# Side-chain replacements in a nanobody against a Gemmatimonadota cupin

The target is a cupin type-2 domain-containing protein from a Gemmatimonadota bacterium.

Target sequence: MNVVHRKPAHEDDRGAITDILEDNDVECVTIISSTEGAVRGNHYHKQTIQYTYLISGSMRVLEQEVDGPVEERVLQPGDLLTTPPTIRHTFVAIEDSTFIACAHGSRRGKQYEEDTYRLEEPLWPRPA

Starting nanobody, numbered sequentially rather than by an antibody scheme: EVQLVESGGGLVQAGGSLRLSCVASGITVRRASLAWYRQPPGNERDWVATIVLQYTAYADSVKGRFTVSRDNAKNTLYLQMNSLEPEDTATYYCWDRRNRIWGQGTLVTVSS

Modelled complex:
């Protein structure tokens, strides 16, 4: 699982400036809010890299490589997750949370949905 | 104007190898989300492999046998196919997802 905490690039009496992504090509940037307990994902992509930056709240992330074990981690504000193609992923809001989703690859309308493959067995809820 | 031109297909015996090329114009392969698809005779196009930035991904049926790569200086996408099987017989296409552009395809025939 690729998680990097983003630190301010500049900070003074006026506040801080944090670069979330540098030298990356993204085609879509989306703000998402999830209420406590909300589940998003249970899918993977074949041609989309997804970047997830947590602004506020706390989110559980479950990821699985093809034929691999399920990995999980709790994201905190300031964490940036990178999810490559084929990585199965699911987000669970532990509390009300707001995050930015960025994509390399189109998230425009049908094009995003055409590159979304739902899991037959979801990562969340966990299997018994 | 975006154009993708595949080449390198042909007849090969089972267990053999081929390398396909896809020369791009109108886009920069370094930054593009590009994929190889294949269409077996009488079937729909199936996803084979993706390359986007530093990431590669493969269909289960080709994992470990096929390798996707690119040469940014030649603006060319490659598919190295090893340990070929008769089931790999298909017309192979490169695909640019953003512009929704297919190449013309190159035929690969794998004989037993």
């Amino acid at each position: 699982m690729n998680v990097v905490h983003r630190k301010p690039a500049h900070e003074d009496d006026r506040g801080a400036i944090t670069d979330i992504l540098e030298d990356n090509d993204v085609e879509c940037v989306t703000i998402i809010s999830s209420t406590e307990g909300a589940v998003r994902g249970n899918h993977y992509h074949k041609q989309t890299i997804q970047y997830t930056y947590l602004i506020s709240g706390s989110m559980r992330v479950l990821e699985q490589e093809v034929d691999g074990p399920v990995e999980e981690r709790v994201l905190q504000p300031g964490d940036l997750l990178t999810t490559p193609p084929t990585i199965r992923h699911t987000f669970v809001a532990i509390e009300d949370s707001t995050f930015i989703a960025c994509a390399h690859g189109s998230r425009r309308g049908k094009q995003y949905e055409e590159d979304t493959y739902r899991l037959e067995e979801p990562l969340w809820p966990r299997p018994a | 104007e975006v154009q993708l031109v595949e080449s390198g297909g042909g007849l090969v015996q089972a267990g053999g190898s081929l390398r396909l090329s896809c020369v791009a114009s109108g886009i920069t392969v370094r930054r593009a989300s590009l994929a190889w698809y294949r269409q077996p005779p009488g079937n729909e196009r199936d996803w084979v492999a993706t390359i986007v930035l530093q990431y590669t991904a493969y269909a289960d049926s080709v994992k470990g046998r096929f390798t996707v790569s690119r040469d940014n200086a030649k603006n060319t996408l490659y598919l190295q196919m090893n340990s070929l099987e008769p089931e790999d017989t298909a017309t192979y296409y490169c695909w640019d997802r953003r512009n929704r552009i297919w190449g013309q395809g190159t035929l690969v025939t794998v004989s037993s």

None of these binders has been made or assayed; every structure and every effect on binding is a computed prediction.

## 1. S33L and T50L

The starting nanobody is the first baseline. Its S33 in CDR1 and T50 in CDR2 hydrogen-bond to the backbone of target Q47 and K46, respectively, and T50 also lies against both residues. With both replaced by leucine, predicted affinity decreases sharply, and no reliable binding pose emerges. Leucine is larger and has no hydroxyl, so lost hydrogen bonds and crowding are both plausible causes.

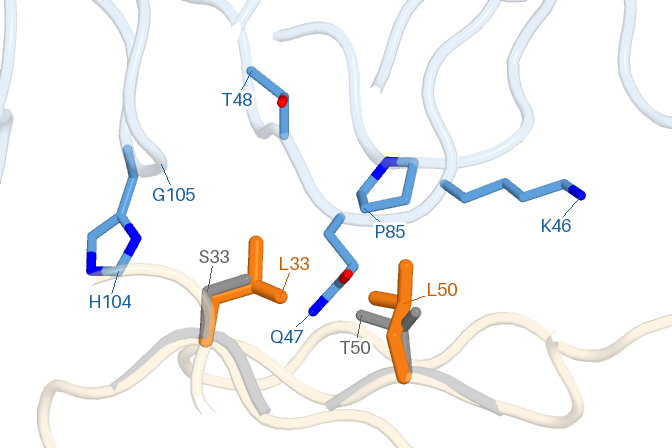
S33L and T50L near target K46 and Q47, with old side chains gray, new ones orange and target residues blue. Only one of the repeated predictions is pictured each time, with dashes for its possible hydrogen bonds; the text follows the consensus of the predictions, so the two can differ.

## 2. Y55L and W95T

This mutant shrinks two aromatic residues: Y55 in CDR2, which rests on target I49 and P84, and W95 in CDR3, which hydrogen-bonds to target Q47. The result is a large decrease in predicted affinity, with no trustworthy pose. Leucine may cover less of the nonpolar patch, and threonine may be too short to reach Q47.

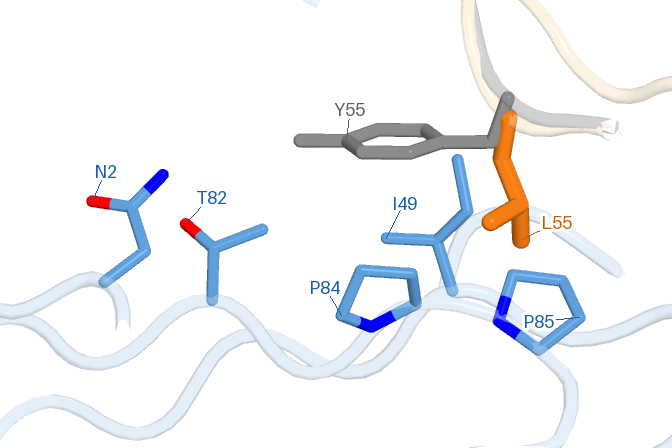
Y55L beside target I49 and P84.

## 3. L34Q

L34 in CDR1, which only grazes target Q47, becomes glutamine. Predicted affinity is essentially unchanged, and the baseline stands. The glutamine is just as marginal a contact, which suggests that this side chain contributes little to the interface.

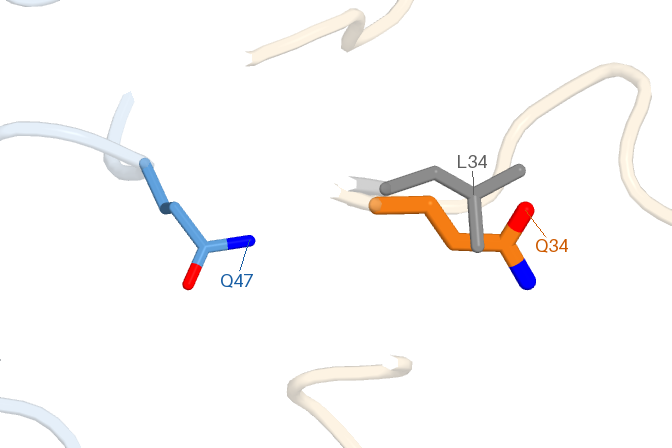
L34Q and target Q47.

## 4. R97Y and R100H

Two CDR3 arginines are replaced. R97 lies against target Q47 and D115 and hydrogen-bonds to the backbone of S106 and Q111, while R100 forms a salt bridge with target E114. Predicted affinity decreases steeply, leaving the complex without a dependable model. A rigid tyrosine may fit poorly where a flexible arginine lay, and histidine, short and mostly neutral, is a weak partner for E114.

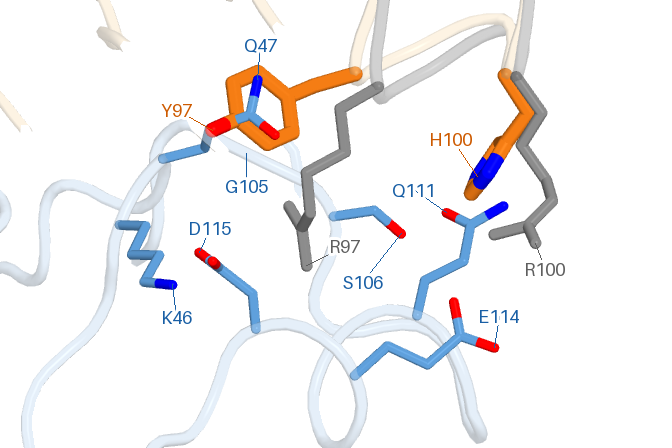
R97Y and R100H among target Q47, Q111, E114 and D115.

## 5. T56L and R97G

T56 in CDR2, which has no persistent target contact, becomes leucine. R97 becomes glycine, giving up the side chain that reaches target Q47, S106, Q111 and D115. Predicted affinity increases, and this mutant becomes the baseline.

L56 also makes no lasting contact, G97 only brushes target Q47 and G105, and binder V52 and L53 lose their packing on target H104. These losses do not explain the gain. Glycine may let CDR3 settle more comfortably, but neither replacement is tested alone.

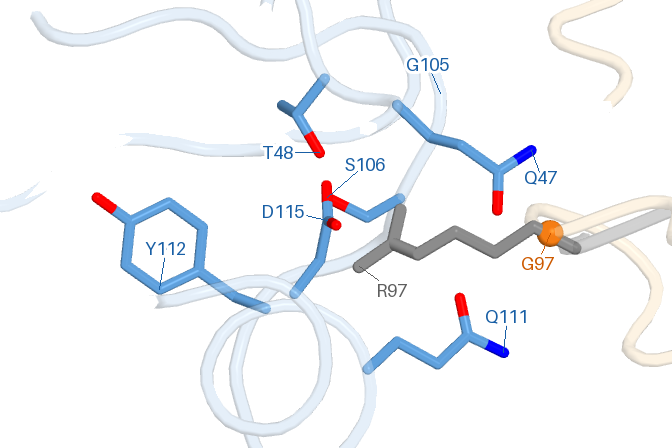
R97G near target Q47, G105 and D115.

## 6. V52K and W95Y

V52 in CDR2, nestled against target I49 and P85, becomes lysine, and tyrosine replaces W95, the hydrogen-bond partner of target Q47. A large decrease in predicted affinity follows, and the binder cannot be placed with confidence. Lysine probably brings unwelcome length and charge to a nonpolar site, although the tyrosine may contribute too.

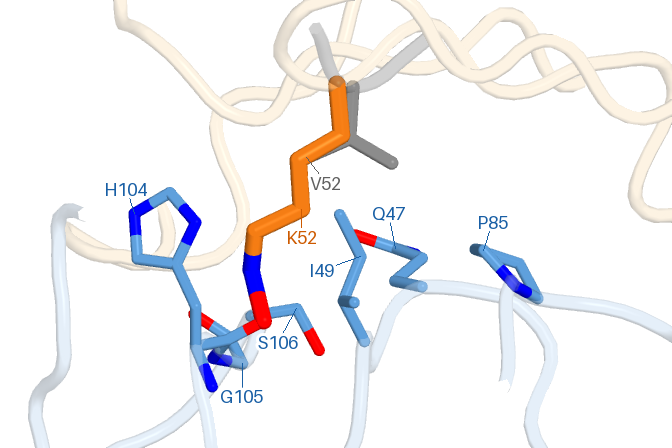
V52K near target I49 and P85.

## 7. Y55P and G97L

Proline replaces Y55, which covers target I49 and P84, and leucine replaces G97, at the fringe of target Q47 and G105. Predicted affinity decreases greatly, and no convincing pose remains. Proline removes the aromatic surface and constrains the CDR2 backbone, while leucine restores bulk to CDR3; either could be responsible.

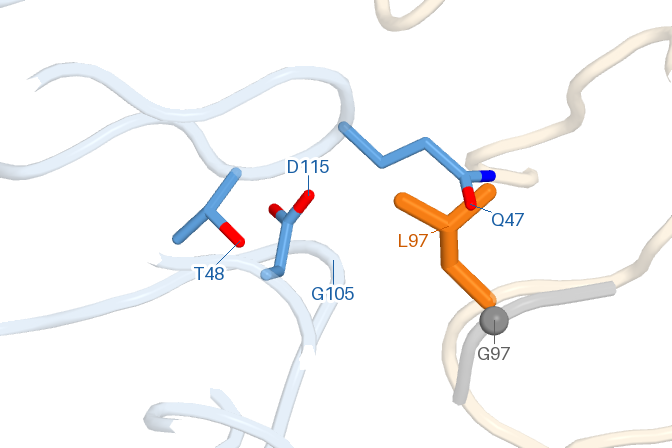
G97L near target Q47 and G105.

## 8. V52M and R98N

Here V52, in contact with target I49 and P85, becomes methionine. R98 in CDR3, which lies along target E27 and forms a salt bridge with it, becomes asparagine. Again predicted affinity decreases sharply, without a reliable pose. Asparagine cannot supply the charge pairing, and methionine, though nonpolar, may not reproduce the compact fit of valine.

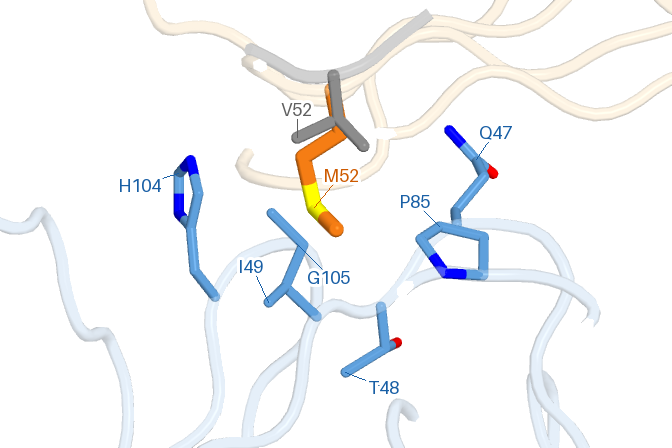
V52M near target I49 and P85.

## 9. G97R and R100E

Arginine returns at position 97, where glycine hardly meets target Q47 and G105. Glutamate replaces R100, which in this baseline touches target Q111 and pairs with E114. The decrease in predicted affinity is large, and the pose becomes uncertain. Because the starting nanobody accommodates R97, suspicion falls more on E100, which would face the like charge of E114.

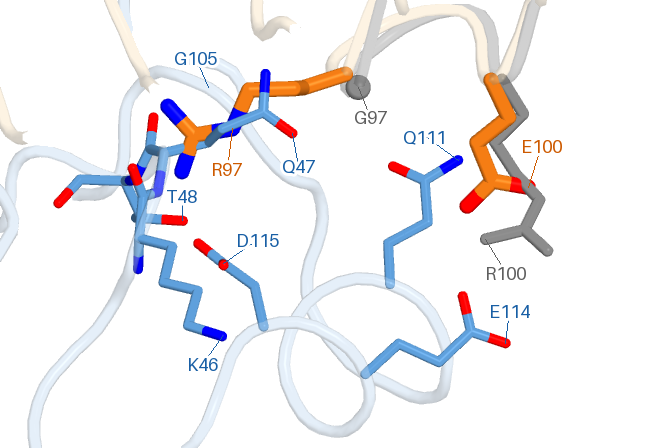
G97R and R100E with target Q47, G105, Q111 and E114.

## 10. V52A

The only replacement trims V52, on target I49 and P85, to alanine. Predicted affinity decreases drastically, with no credible pose. Removing two methyl groups probably leaves a gap in the nonpolar packing. Together with the lysine and methionine mutants, this suggests a site sensitive to size and shape.

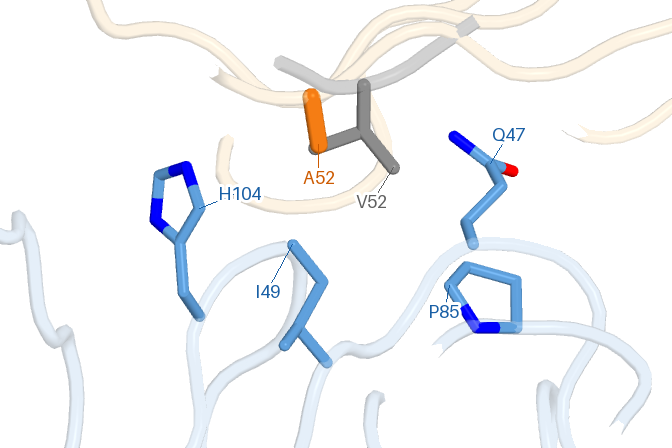
V52A beside target I49 and P85.

## 11. S33N and T50N

Asparagine replaces both S33, now hydrogen-bonded to target Q47 through its backbone as well as its hydroxyl, and T50, which bonds to the target K46 backbone and touches K46 and Q47. Predicted affinity decreases severely, and the binding mode is unresolved. Asparagine can form hydrogen bonds, so polarity alone seems insufficient. As with leucine, at least one position may lack room for more than its small hydroxyl side chain.

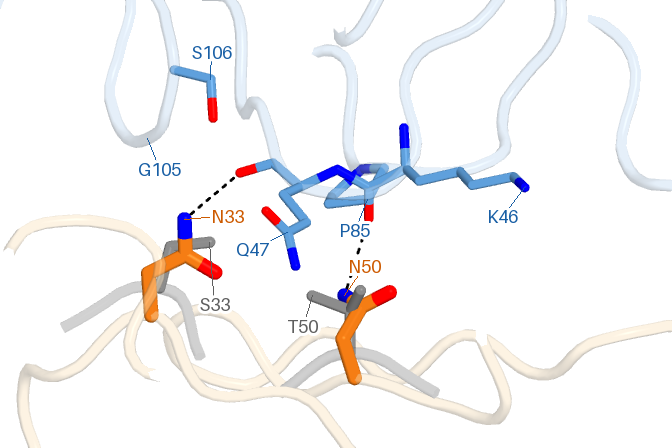
S33N and T50N beside target K46 and Q47.

## 12. S33E and R98L

This mutant puts glutamate in place of S33, the partner of target Q47, and leucine in place of R98, the partner of target E27. It shows a large decrease in predicted affinity and no dependable pose. Glutamate is longer than serine and cannot donate a hydrogen bond to a backbone carbonyl, while leucine forfeits the salt bridge. Either change could account for the loss.

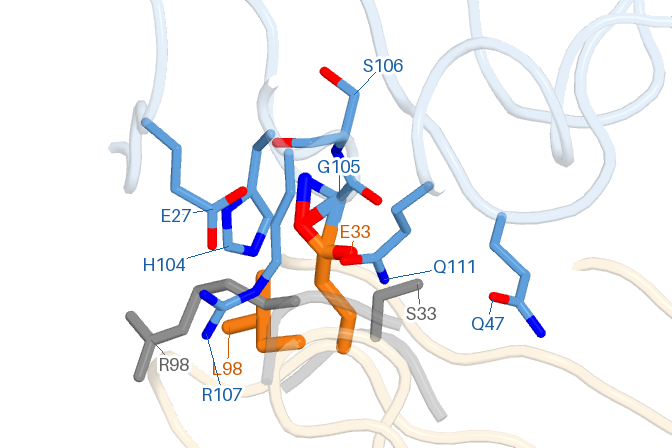
S33E and R98L near target Q47 and E27.

## 13. Y55W and R100K

Both replacements are conservative: tryptophan for Y55, on target I49 and P84, and lysine for R100, which contacts target Q111 and E114. Predicted affinity decreases, though less severely than in the preceding mutant, and the baseline is retained. W55 still rests on I49 and P84, and K100 keeps the E114 salt bridge but not the packing on Q111. That missing contact, or a poorer fit of the larger ring, may explain the decrease.

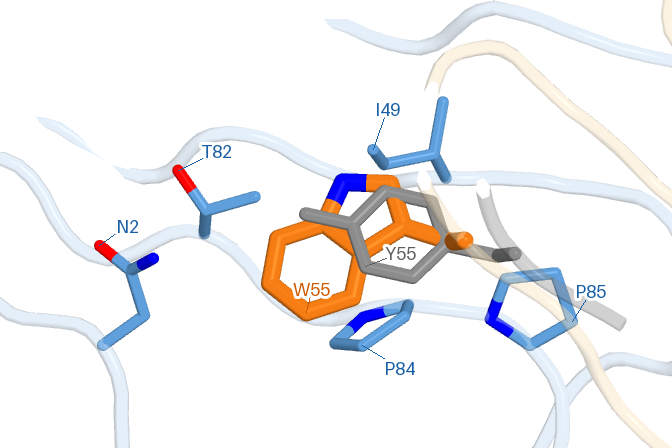
Y55W against target I49 and P84.

## 14. R31L and L34H

R31 in CDR1 lies against target D25, forms a salt bridge with it and makes a backbone hydrogen bond to target H104. It becomes leucine, while L34, scarcely in contact with target Q47, becomes histidine. Predicted affinity decreases steeply, and no reliable pose is found. Since position 34 tolerates glutamine, the lost charge at 31 is the likelier cause, although histidine could disturb the nanobody's own packing.

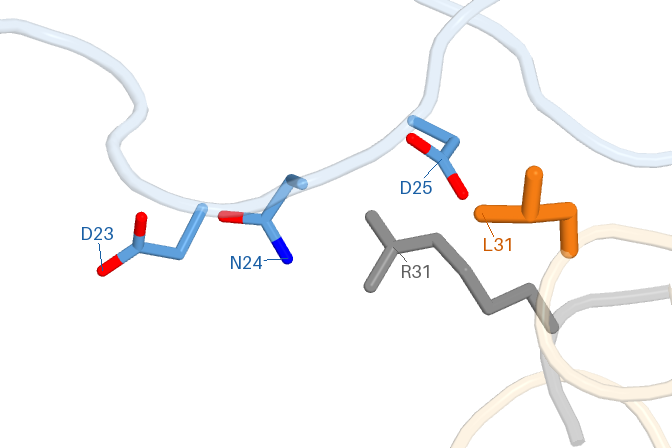
R31L near target D23, N24 and D25.

## 15. W95Q

Glutamine alone replaces W95, whose ring hydrogen-bonds to target Q47. Predicted affinity increases greatly, making this mutant the new baseline.

Q95 retains a hydrogen bond to Q47, and binder framework residue Y37 now both touches Q47 and hydrogen-bonds to it. The bond from the binder's S33 backbone to Q47 is lost. The slimmer amide probably lets Q47 settle against Y37 while still offering a polar partner, with a reach and flexibility that the earlier threonine and tyrosine may not match.

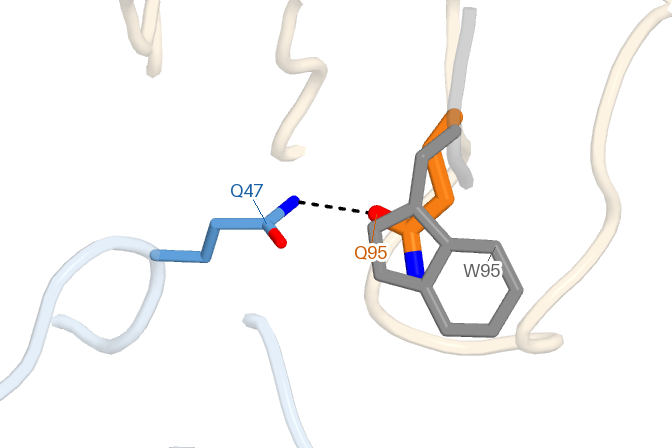
W95Q and target Q47.

## 16. A35H

A35 in CDR1, whose methyl group sits against target Q47, becomes histidine. This causes a large decrease in predicted affinity, with no trustworthy pose. An imidazole ring probably occupies space that Q47 needs.

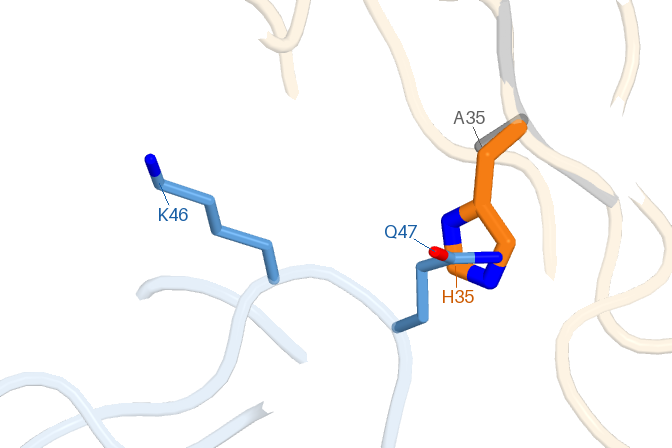
A35H near target K46 and Q47.

## 17. N99E

N99 in CDR3, only lightly in contact with target R107, becomes glutamate. Predicted affinity stays about the same, so the replacement is not carried forward. E99 does form a salt bridge with R107, and binder S33, L53 and R100 gain packing on target G105, H104 and E114, respectively. The added contacts bring no evident benefit, perhaps because the cost of shedding water offsets the new charge pair.

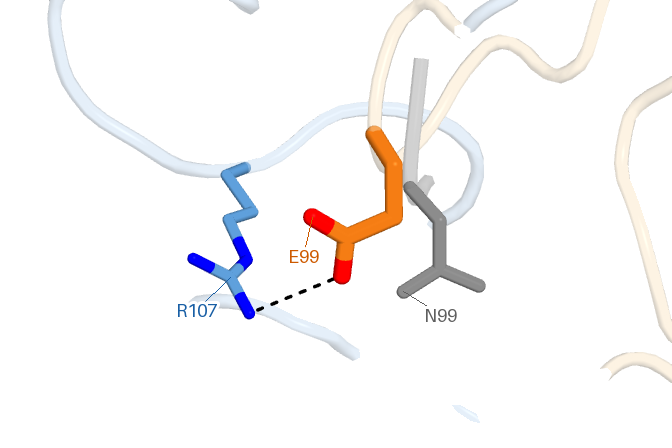
N99E beside target R107.

## The final design and what the target favors

The best design is mutant 15, which carries T56L, W95Q and R97G. Its interface is confidently modelled, and its predicted affinity is much higher than that of the starting nanobody.

Final sequence: EVQLVESGGGLVQAGGSLRLSCVASGITVRRASLAWYRQPPGNERDWVATIVLQYLAYADSVKGRFTVSRDNAKNTLYLQMNSLEPEDTATYYCQDGRNRIWGQGTLVTVSS

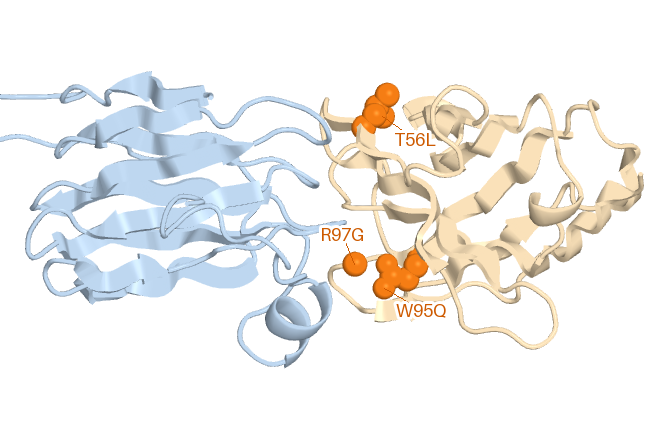
The final complex, with the target pale blue, the binder pale orange and side chains that differ from the start as orange spheres.

The predictions favor a close, partly polar enclosure around target K46 and Q47. Binder S33 and T50 offer small hydroxyls to the target backbone, A35 leaves room for Q47, and Q95 and Y37 hydrogen-bond to it. The binder's framework W47 rests on target K46 and T86. Glutamine is preferred to tryptophan at 95, and glycine at 97 is favored at least in combination with L56.

Next to this site, target I49, P84 and P85 suit well-fitted nonpolar surfaces, supplied by binder V52, L53 and Y55. Valine is the best residue tried at 52. Around the edge, the predictions favor keeping the binder's arginines: R31 pairs with target D23 and D25, R98 lies along target E27, and R100 engages target Q111. The final model no longer shows the earlier salt bridges from R98 and R100, so their value may extend beyond charge. Like charges remain close between binder R98 and target R107, and between binder D60 and target D67.

The changes to avoid are shrinking V52, putting bulk at A35 and, on the less certain evidence of paired replacements, enlarging S33 and T50 or replacing Y55 or these three arginines. Glutamine at 34 and glutamate at 99 are tolerated, but neither raises predicted affinity.